# Nanobody substitutions against fatty acid-binding-like protein 3

The target was fatty acid-binding-like protein 3 from Trichinellida.

Target sequence: MERFLGKYHGVGTENMDEYFKARGMVWPLRKMILSMMDPKNAKREFSEMGDGNFIYKDIGSTRTPVNWSFRLGETFTSTSYDGKQHKILFEFDPSGLKLLEKHEIVDEPESQQIYEHYLDNGQLIWVLKIKDTSAKWFYVREQ

Starting nanobody, numbered sequentially along the chain: DVQLQASGGGSVQAGGSLRLSCVASQNISGALVLGWYRQVPGSQRERVALIVDPLTAYAGSVEGRFTISRDNAKNSIYLQMNNLKPEDSAVYYCRAWLRGSYWGQGTQVTVSS

Modelled complex:
Amino acid sequence: MERFLGKYHGVGTENMDEYFKARGMVWPLRKMILSMMDPKNAKREFSEMGDGNFIYKDIGSTRTPVNWSFRLGETFTSTSYDGKQHKILFEFDPSGLKLLEKHEIVDEPESQQIYEHYLDNGQLIWVLKIKDTSAKWFYVREQ
Amino acid sequence: DVQLQASGGGSVQAGGSLRLSCVASQNISGALVLGWYRQVPGSQRERVALIVDPLTAYAGSVEGRFTISRDNAKNSIYLQMNNLKPEDSAVYYCRAWLRGSYWGQGTQVTVSS
Repeated sequence: MERFLGKYHGVGTENMDEYFKARGMVWPLRKMILSMMDPKNAKREFSEMGDGNFIYKDIGSTRTPVNWSFRLGETFTSTSYDGKQHKILFEFDPSGLKLLEKHEIVDEPESQQIYEHYLDNGQLIWVLKIKDTSAKWFYVREQ
Repeated sequence: DVQLQASGGGSVQAGGSLRLSCVASQNISGALVLGWYRQVPGSQRERVALIVDPLTAYAGSVEGRFTISRDNAKNSIYLQMNNLKPEDSAVYYCRAWLRGSYWGQGTQVTVSS
């Protein structure tokens, strides 16, 4: 977790048009959404409370701002990005390089969603997936 | 067809707050995009805020001051407007994209200096 700790702001995205297309959006709607998006308004934070407890905050990139307290490997229930109750789990992938954020919507079996966080060239990368499509948000650490 | 009923407009002094509400006649939990727009007489409607789950987008002029949200249980879309300025005065319209695009009738917001 130590290498992920910090405050971040968005600087760009990749493949968001294909992500929206995979969600069934027609070109005029995708163009409108993309023209209005400004990744620089997105802010993220990973911080430590001590004794293996961490805080994750996301503001400005998603419909519902989140402020979660978590422990690695332990599932918790909270309000998620879509405003619904999710069972959420943070854990590292087998390589130890990706922080996985696993979701299941409460009372919706087979609603599993996985977000990925990793570091590349000093940037924090957040991966959104739908079917065979993935999109990325790029964040830089604030001083 | 989906009916959208917008409310919560009114008059407020600069620096004040208002919360707009928009109630849909049908379930909006499956909507691709939800939004708020505004229009000053003689101008085109401008986009103010959008929800594209899990993402949101805001016009630069309202960023940090306005928050779009929804309550699926109440079939409602909200716009919390803080630190209002005279240039925020407009008719505000909610919009939903389901299989088609639907508009609310609008609610007037007037901000006095």

Every structure and binding effect described here was computed rather than measured.

## P54F and A57L

In the nanobody's CDR2, Pro54 touched target Tyr81 and made a backbone hydrogen bond with target Arg63, while Ala57 lay against target Met36 and Met37. The modelled interface improved, making this variant the running best.

Phe54 kept the bond and added target Thr62, Trp126 and Leu128, and Leu57 added target Ile33. Binder Asp53 also gained a hydrogen bond to target Tyr19 and a salt bridge with Arg23. The larger side chains probably filled hydrophobic space, though their contributions could not be separated.

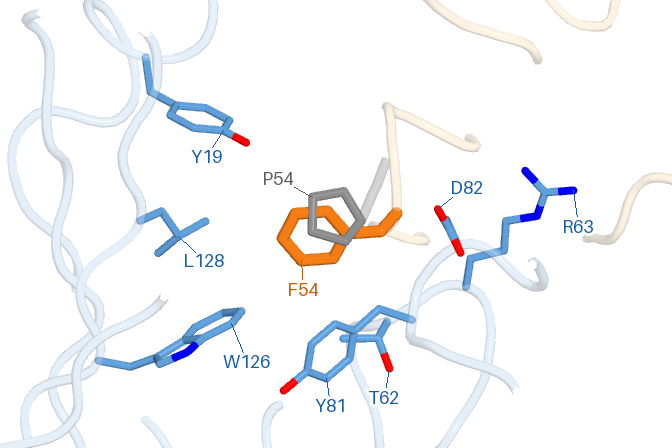
P54F near target Tyr81, Trp126 and Leu128, with the old side chain gray, the new one orange and target residues blue. Throughout, dashed lines are the polar contacts of just the one model drawn; some don't hold up in repeat predictions, and the text doesn't count them.

## F54L and L57Y

Next, Phe54 became leucine, and Leu57, beside target Ile33, Met36 and Met37, became tyrosine. This variant scored far below the running best, with no reliable binding pose. Leucine may have underfilled the aromatic site, or tyrosine may have crowded the methionines.

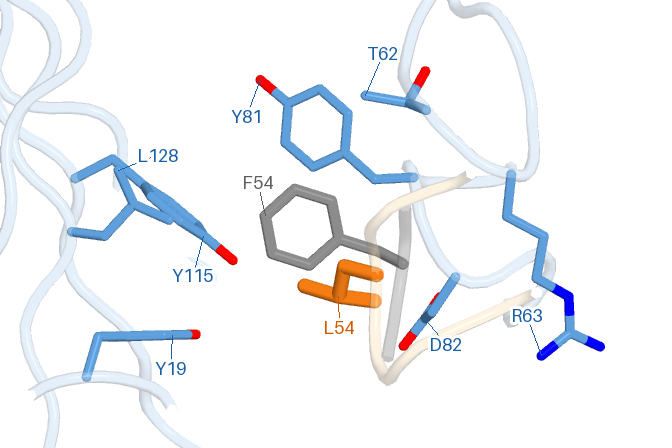
F54L with target Tyr81, Tyr115 and Leu128.

## L55F

Leu55 in CDR2 rested against target Phe20 and Trp137. Phenylalanine was predicted to be advantageous and was carried forward.

The ring contacted target Met16, Leu128 and Trp137, while binder Phe54 traded Leu128 for Tyr115. A broader hydrophobic face seemed to fill this recess better.

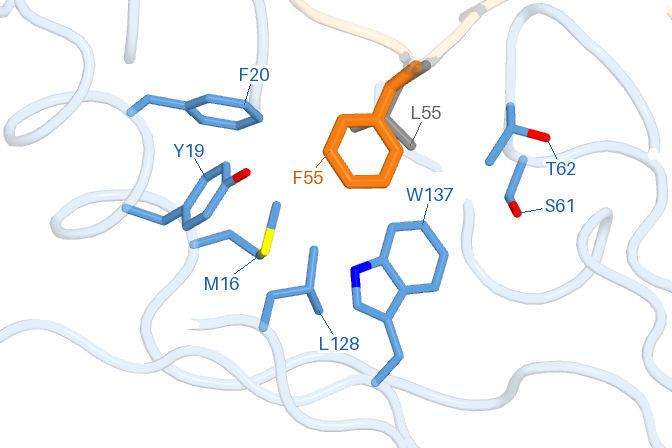
L55F among target Met16, Phe20, Leu128 and Trp137.

## L32F and V52F

Leu32 in CDR1 touched target Leu29, and Val52 in CDR2 sat among target Phe20, Met25 and Ile33. With phenylalanine at both positions, the modelled interface deteriorated sharply.

Phe32 met target Gly24 instead, Phe52 found no new partners, and binder Thr56 lost its backbone hydrogen bond to target Ser61. The added bulk may have displaced the loop.

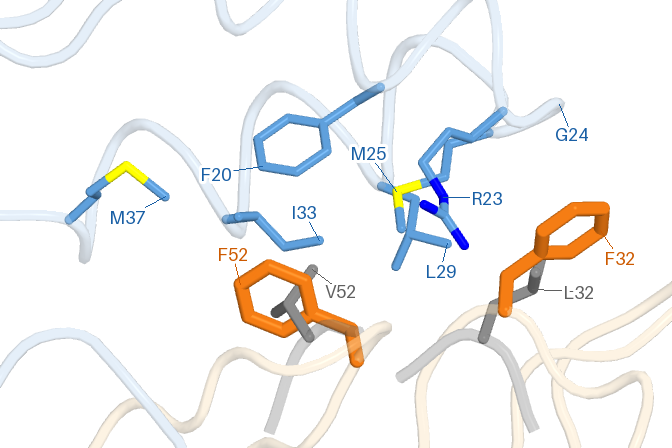
L32F and V52F near target Phe20, Gly24, Met25 and Ile33.

## W97M and L98D

In CDR3, Trp97 covered target Leu29 and Met32, whereas Leu98 had no consistent partner. The pair of substitutions was predicted to be highly damaging.

Met97 only grazed target Leu29, Asp98 made no lasting contact, and binder Phe54 lost its backbone bond to target Arg63. Losing the broad indole ring was a plausible cause, although the new charge may also have mattered.

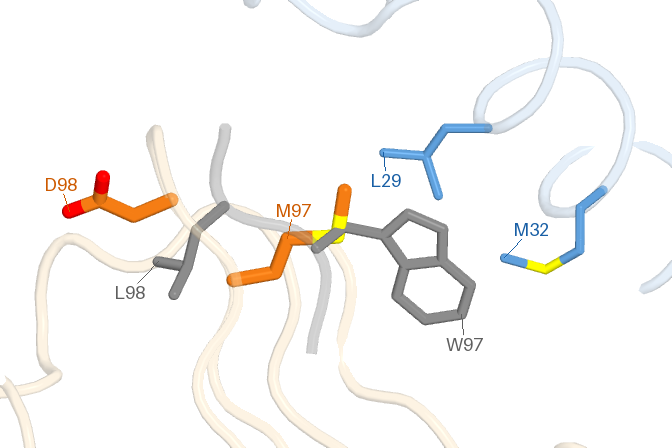
W97M and L98D with target Leu29 and Met32.

## T56I

Thr56 in CDR2 leaned on target Arg63 and bonded through its backbone to target Ser61. The isoleucine variant scored below the running best.

The backbone bond moved to target Thr62, and binder Phe54 lost both its Thr62 contact and its bond to Arg63. A larger branched side chain apparently disturbed the pairing of the two loops.

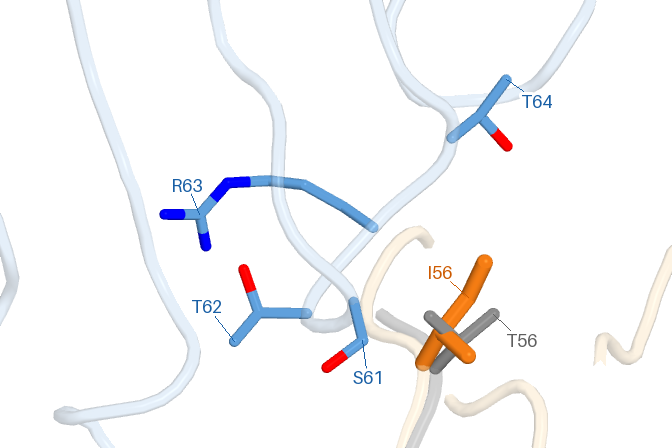
T56I beside target Ser61, Thr62 and Arg63.

## V52F

Val52, nestled among target Phe20, Met25 and Ile33, was now changed alone. The modelled interface deteriorated markedly.

Phe52 touched the same three residues, but binder Phe55 lost target Leu128 and binder Thr56 lost its bond to Ser61. Valine probably filled the available space already.

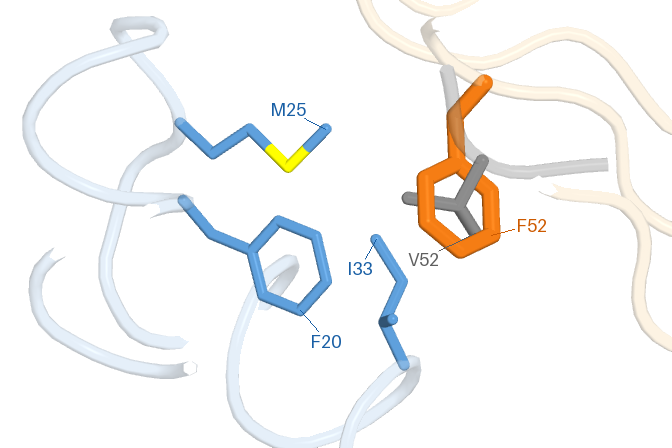
V52F against target Phe20, Met25 and Ile33.

## D53L

Asp53 in CDR2 held a hydrogen bond with target Tyr19 and a salt bridge with target Arg23. Leucine was predicted to be severely damaging, and no dependable pose emerged. It could form neither polar interaction and, in this loop, evidently did not compensate for them.

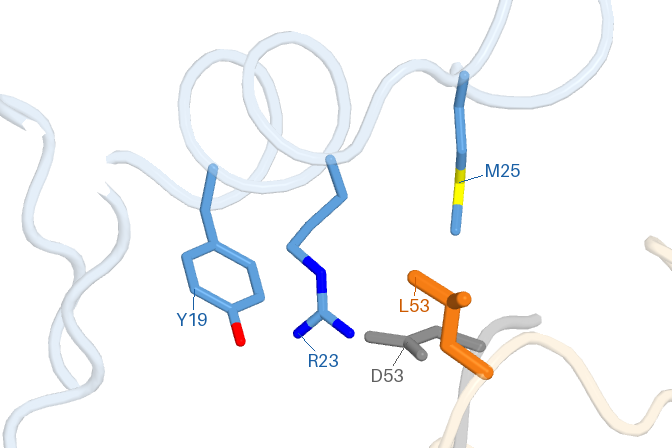
D53L with target Tyr19, Arg23 and Met25.

## D53L and T56A

The same replacement of Asp53 was paired with trimming Thr56, the partner of target Ser61 and Arg63. This variant scored above the running best and succeeded it.

Leu53 settled against target Phe20, Arg23 and Met25, Ala56 only brushed the target loop from Gly60 to Arg63, and binder Phe54 regained target Leu128. Since D53L alone had fared so poorly, alanine perhaps gave the loop room to seat leucine. T56A was not tested by itself.

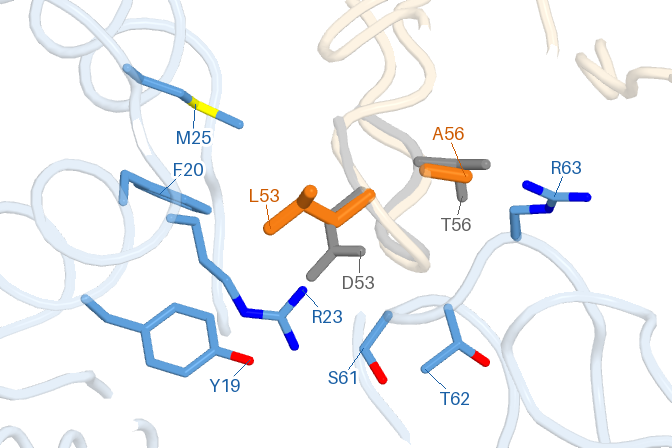
D53L and T56A near target Phe20, Arg23, Met25 and Arg63.

## L50I and I51L

At the start of CDR2, Leu50 contacted target Met32 and Met36, and Ile51 contacted target Arg63. Exchanging the isomers put the variant far below the running best, without a credible pose. Hydrophobicity hardly changed, so side-chain branching may have mattered, but the contacts did not explain the result.

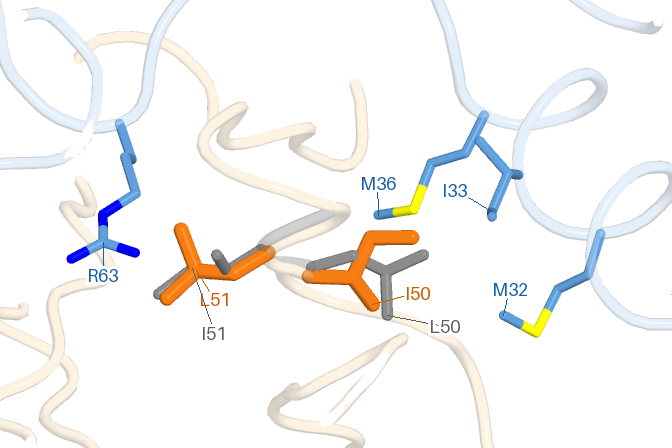
L50I and I51L with target Met32, Met36 and Arg63.

## L53T and F54N

Leu53 lay against target Phe20, Arg23 and Met25, while Phe54 was surrounded by target residues including Tyr81, Tyr115, Trp126 and Leu128. With these polar substitutions, the modelled interface deteriorated greatly.

Thr53 made only glancing contacts, Asn54 hydrogen-bonded to target Tyr19, and binder Phe55 lost target Met16 and Trp137. The new bonds, including two from the backbone of binder Ala56, seemed a poor exchange for hydrophobic packing.

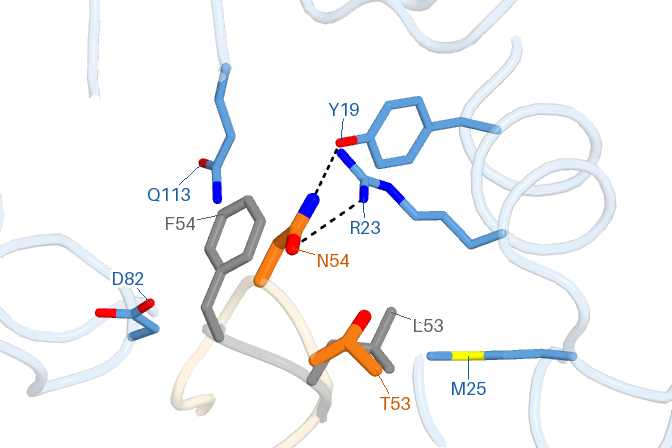
L53T and F54N near target Tyr19, Arg23, Met25 and Asp82.

## L53G and F54V

Here Leu53, by target Phe20 and Met25, became glycine, and Phe54, in the target's aromatic cluster, became valine. The variant was predicted to be strongly damaging and had no well-defined pose. Both substitutions removed nonpolar surface, and glycine may also have loosened the loop.

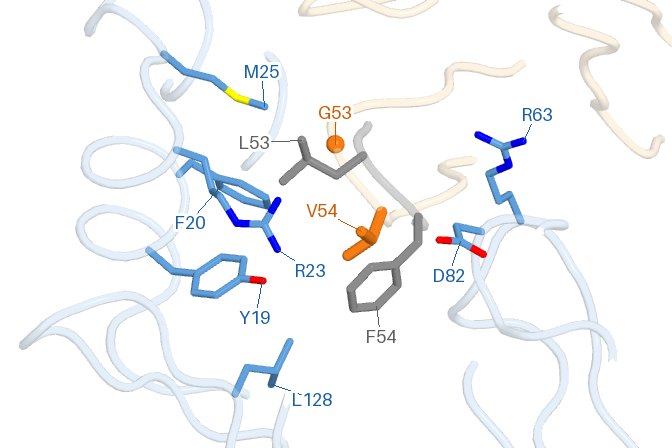
L53G and F54V with target Phe20, Arg23, Met25 and Leu128.

## F54P and L57A

Phe54, beside target Tyr81 and Trp126, and Leu57, on target Ile33, Met36 and Met37, reverted to their starting identities. The result fell far below the running best.

The nanobody shifted, leaving Pro54 skimming target Arg23 and Asp82, while Ala57 lost target Met37. The two larger residues had probably anchored the loop together.

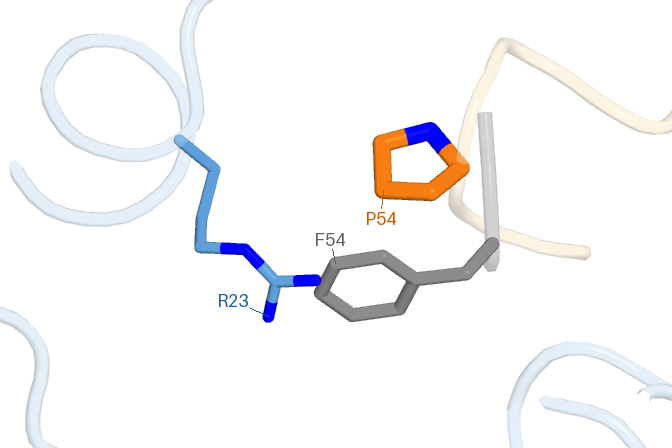
F54P beside target Arg23.

## V52F and F55Y

Val52 adjoined target Phe20, Met25 and Ile33, and Phe55 contacted target Met16, Phe20, Leu128 and Trp137. Changing both was predicted to be very damaging, and the pose became uncertain. Tyrosine's hydroxyl might suit this nonpolar recess poorly, but V52F had already done badly alone.

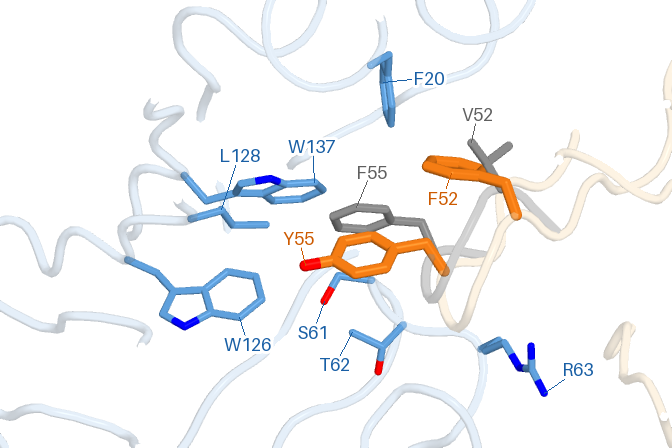
V52F and F55Y with target Phe20, Leu128 and Trp137.

## F55M

Methionine replaced Phe55 amid target Met16, Phe20, Leu128 and Trp137. The modelled interface deteriorated so much that no trustworthy pose remained. Together with the earlier gain over leucine, this suggested that a rigid aromatic ring mattered beyond hydrophobicity alone.

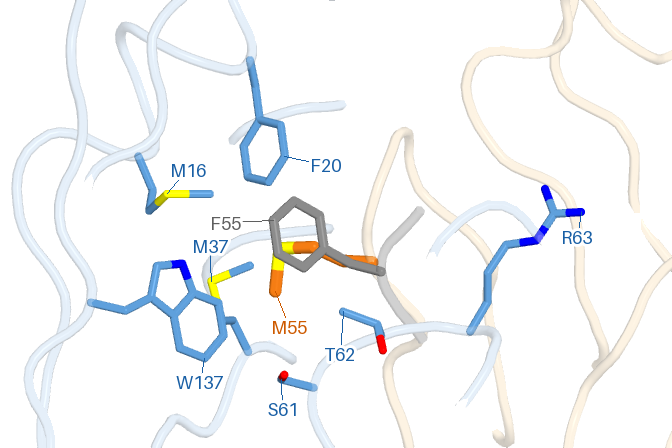
F55M among target Met16, Phe20 and Trp137.

## L32T and W97I

Binder Leu32 by now touched target Met25, and Trp97 still covered target Leu29 and Met32. This variant scored far below the running best and lacked a convincing pose. Both smaller residues probably offered less cover for this hydrophobic patch, though neither substitution was isolated.

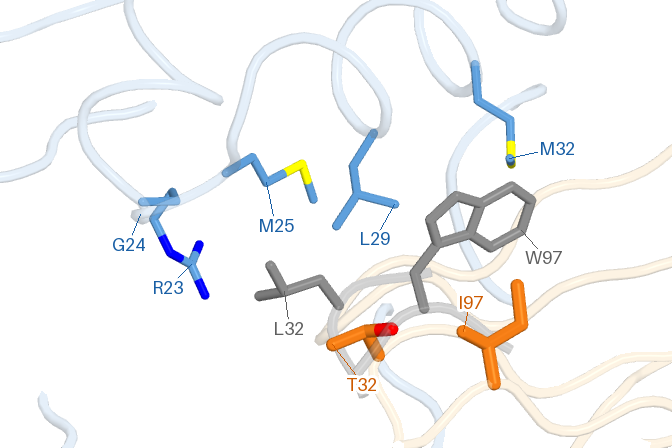
L32T and W97I near target Met25, Leu29 and Met32.

## The final design

The best design carried D53L, P54F, L55F, T56A and A57L, all in CDR2. It scored far above the starting nanobody, with a confidently predicted interface.

Final sequence: DVQLQASGGGSVQAGGSLRLSCVASQNISGALVLGWYRQVPGSQRERVALIVLFFALYAGSVEGRFTISRDNAKNSIYLQMNNLKPEDSAVYYCRAWLRGSYWGQGTQVTVSS

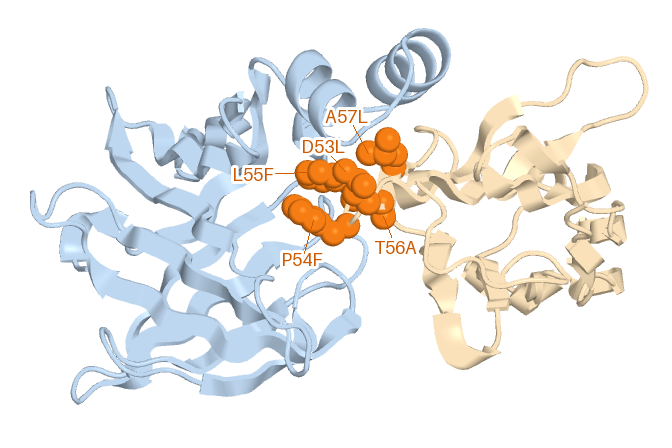
The final complex, with the target pale blue, the binder pale orange and side chains that differ from the start as orange spheres.

## What this target wants from a binder

The predictions favored a hydrophobic CDR2 centered on two phenylalanines. Phe54 met target Tyr81, Tyr115, Trp126 and Leu128 while bonding to the Arg63 backbone, and Phe55 met target Met16, Phe20, Leu128 and Trp137. Around them, the models preferred compact valine at binder position 52, leucine at 57 against target Ile33, Met36 and Met37, and leucine at 53 when paired with alanine at 56.

Binder Leu32, Leu50, Ile51 and Trp97 appeared worth keeping, although they were only changed in pairs. Framework Arg47 and Glu63 supplied hydrogen bonds to target Ser35 and Asn41 but were never varied.

The predictions argued against extra bulk at binder positions 52 and 56, smaller or polar replacements for the phenylalanines, and removing the Asp53 salt bridge while Thr56 remained.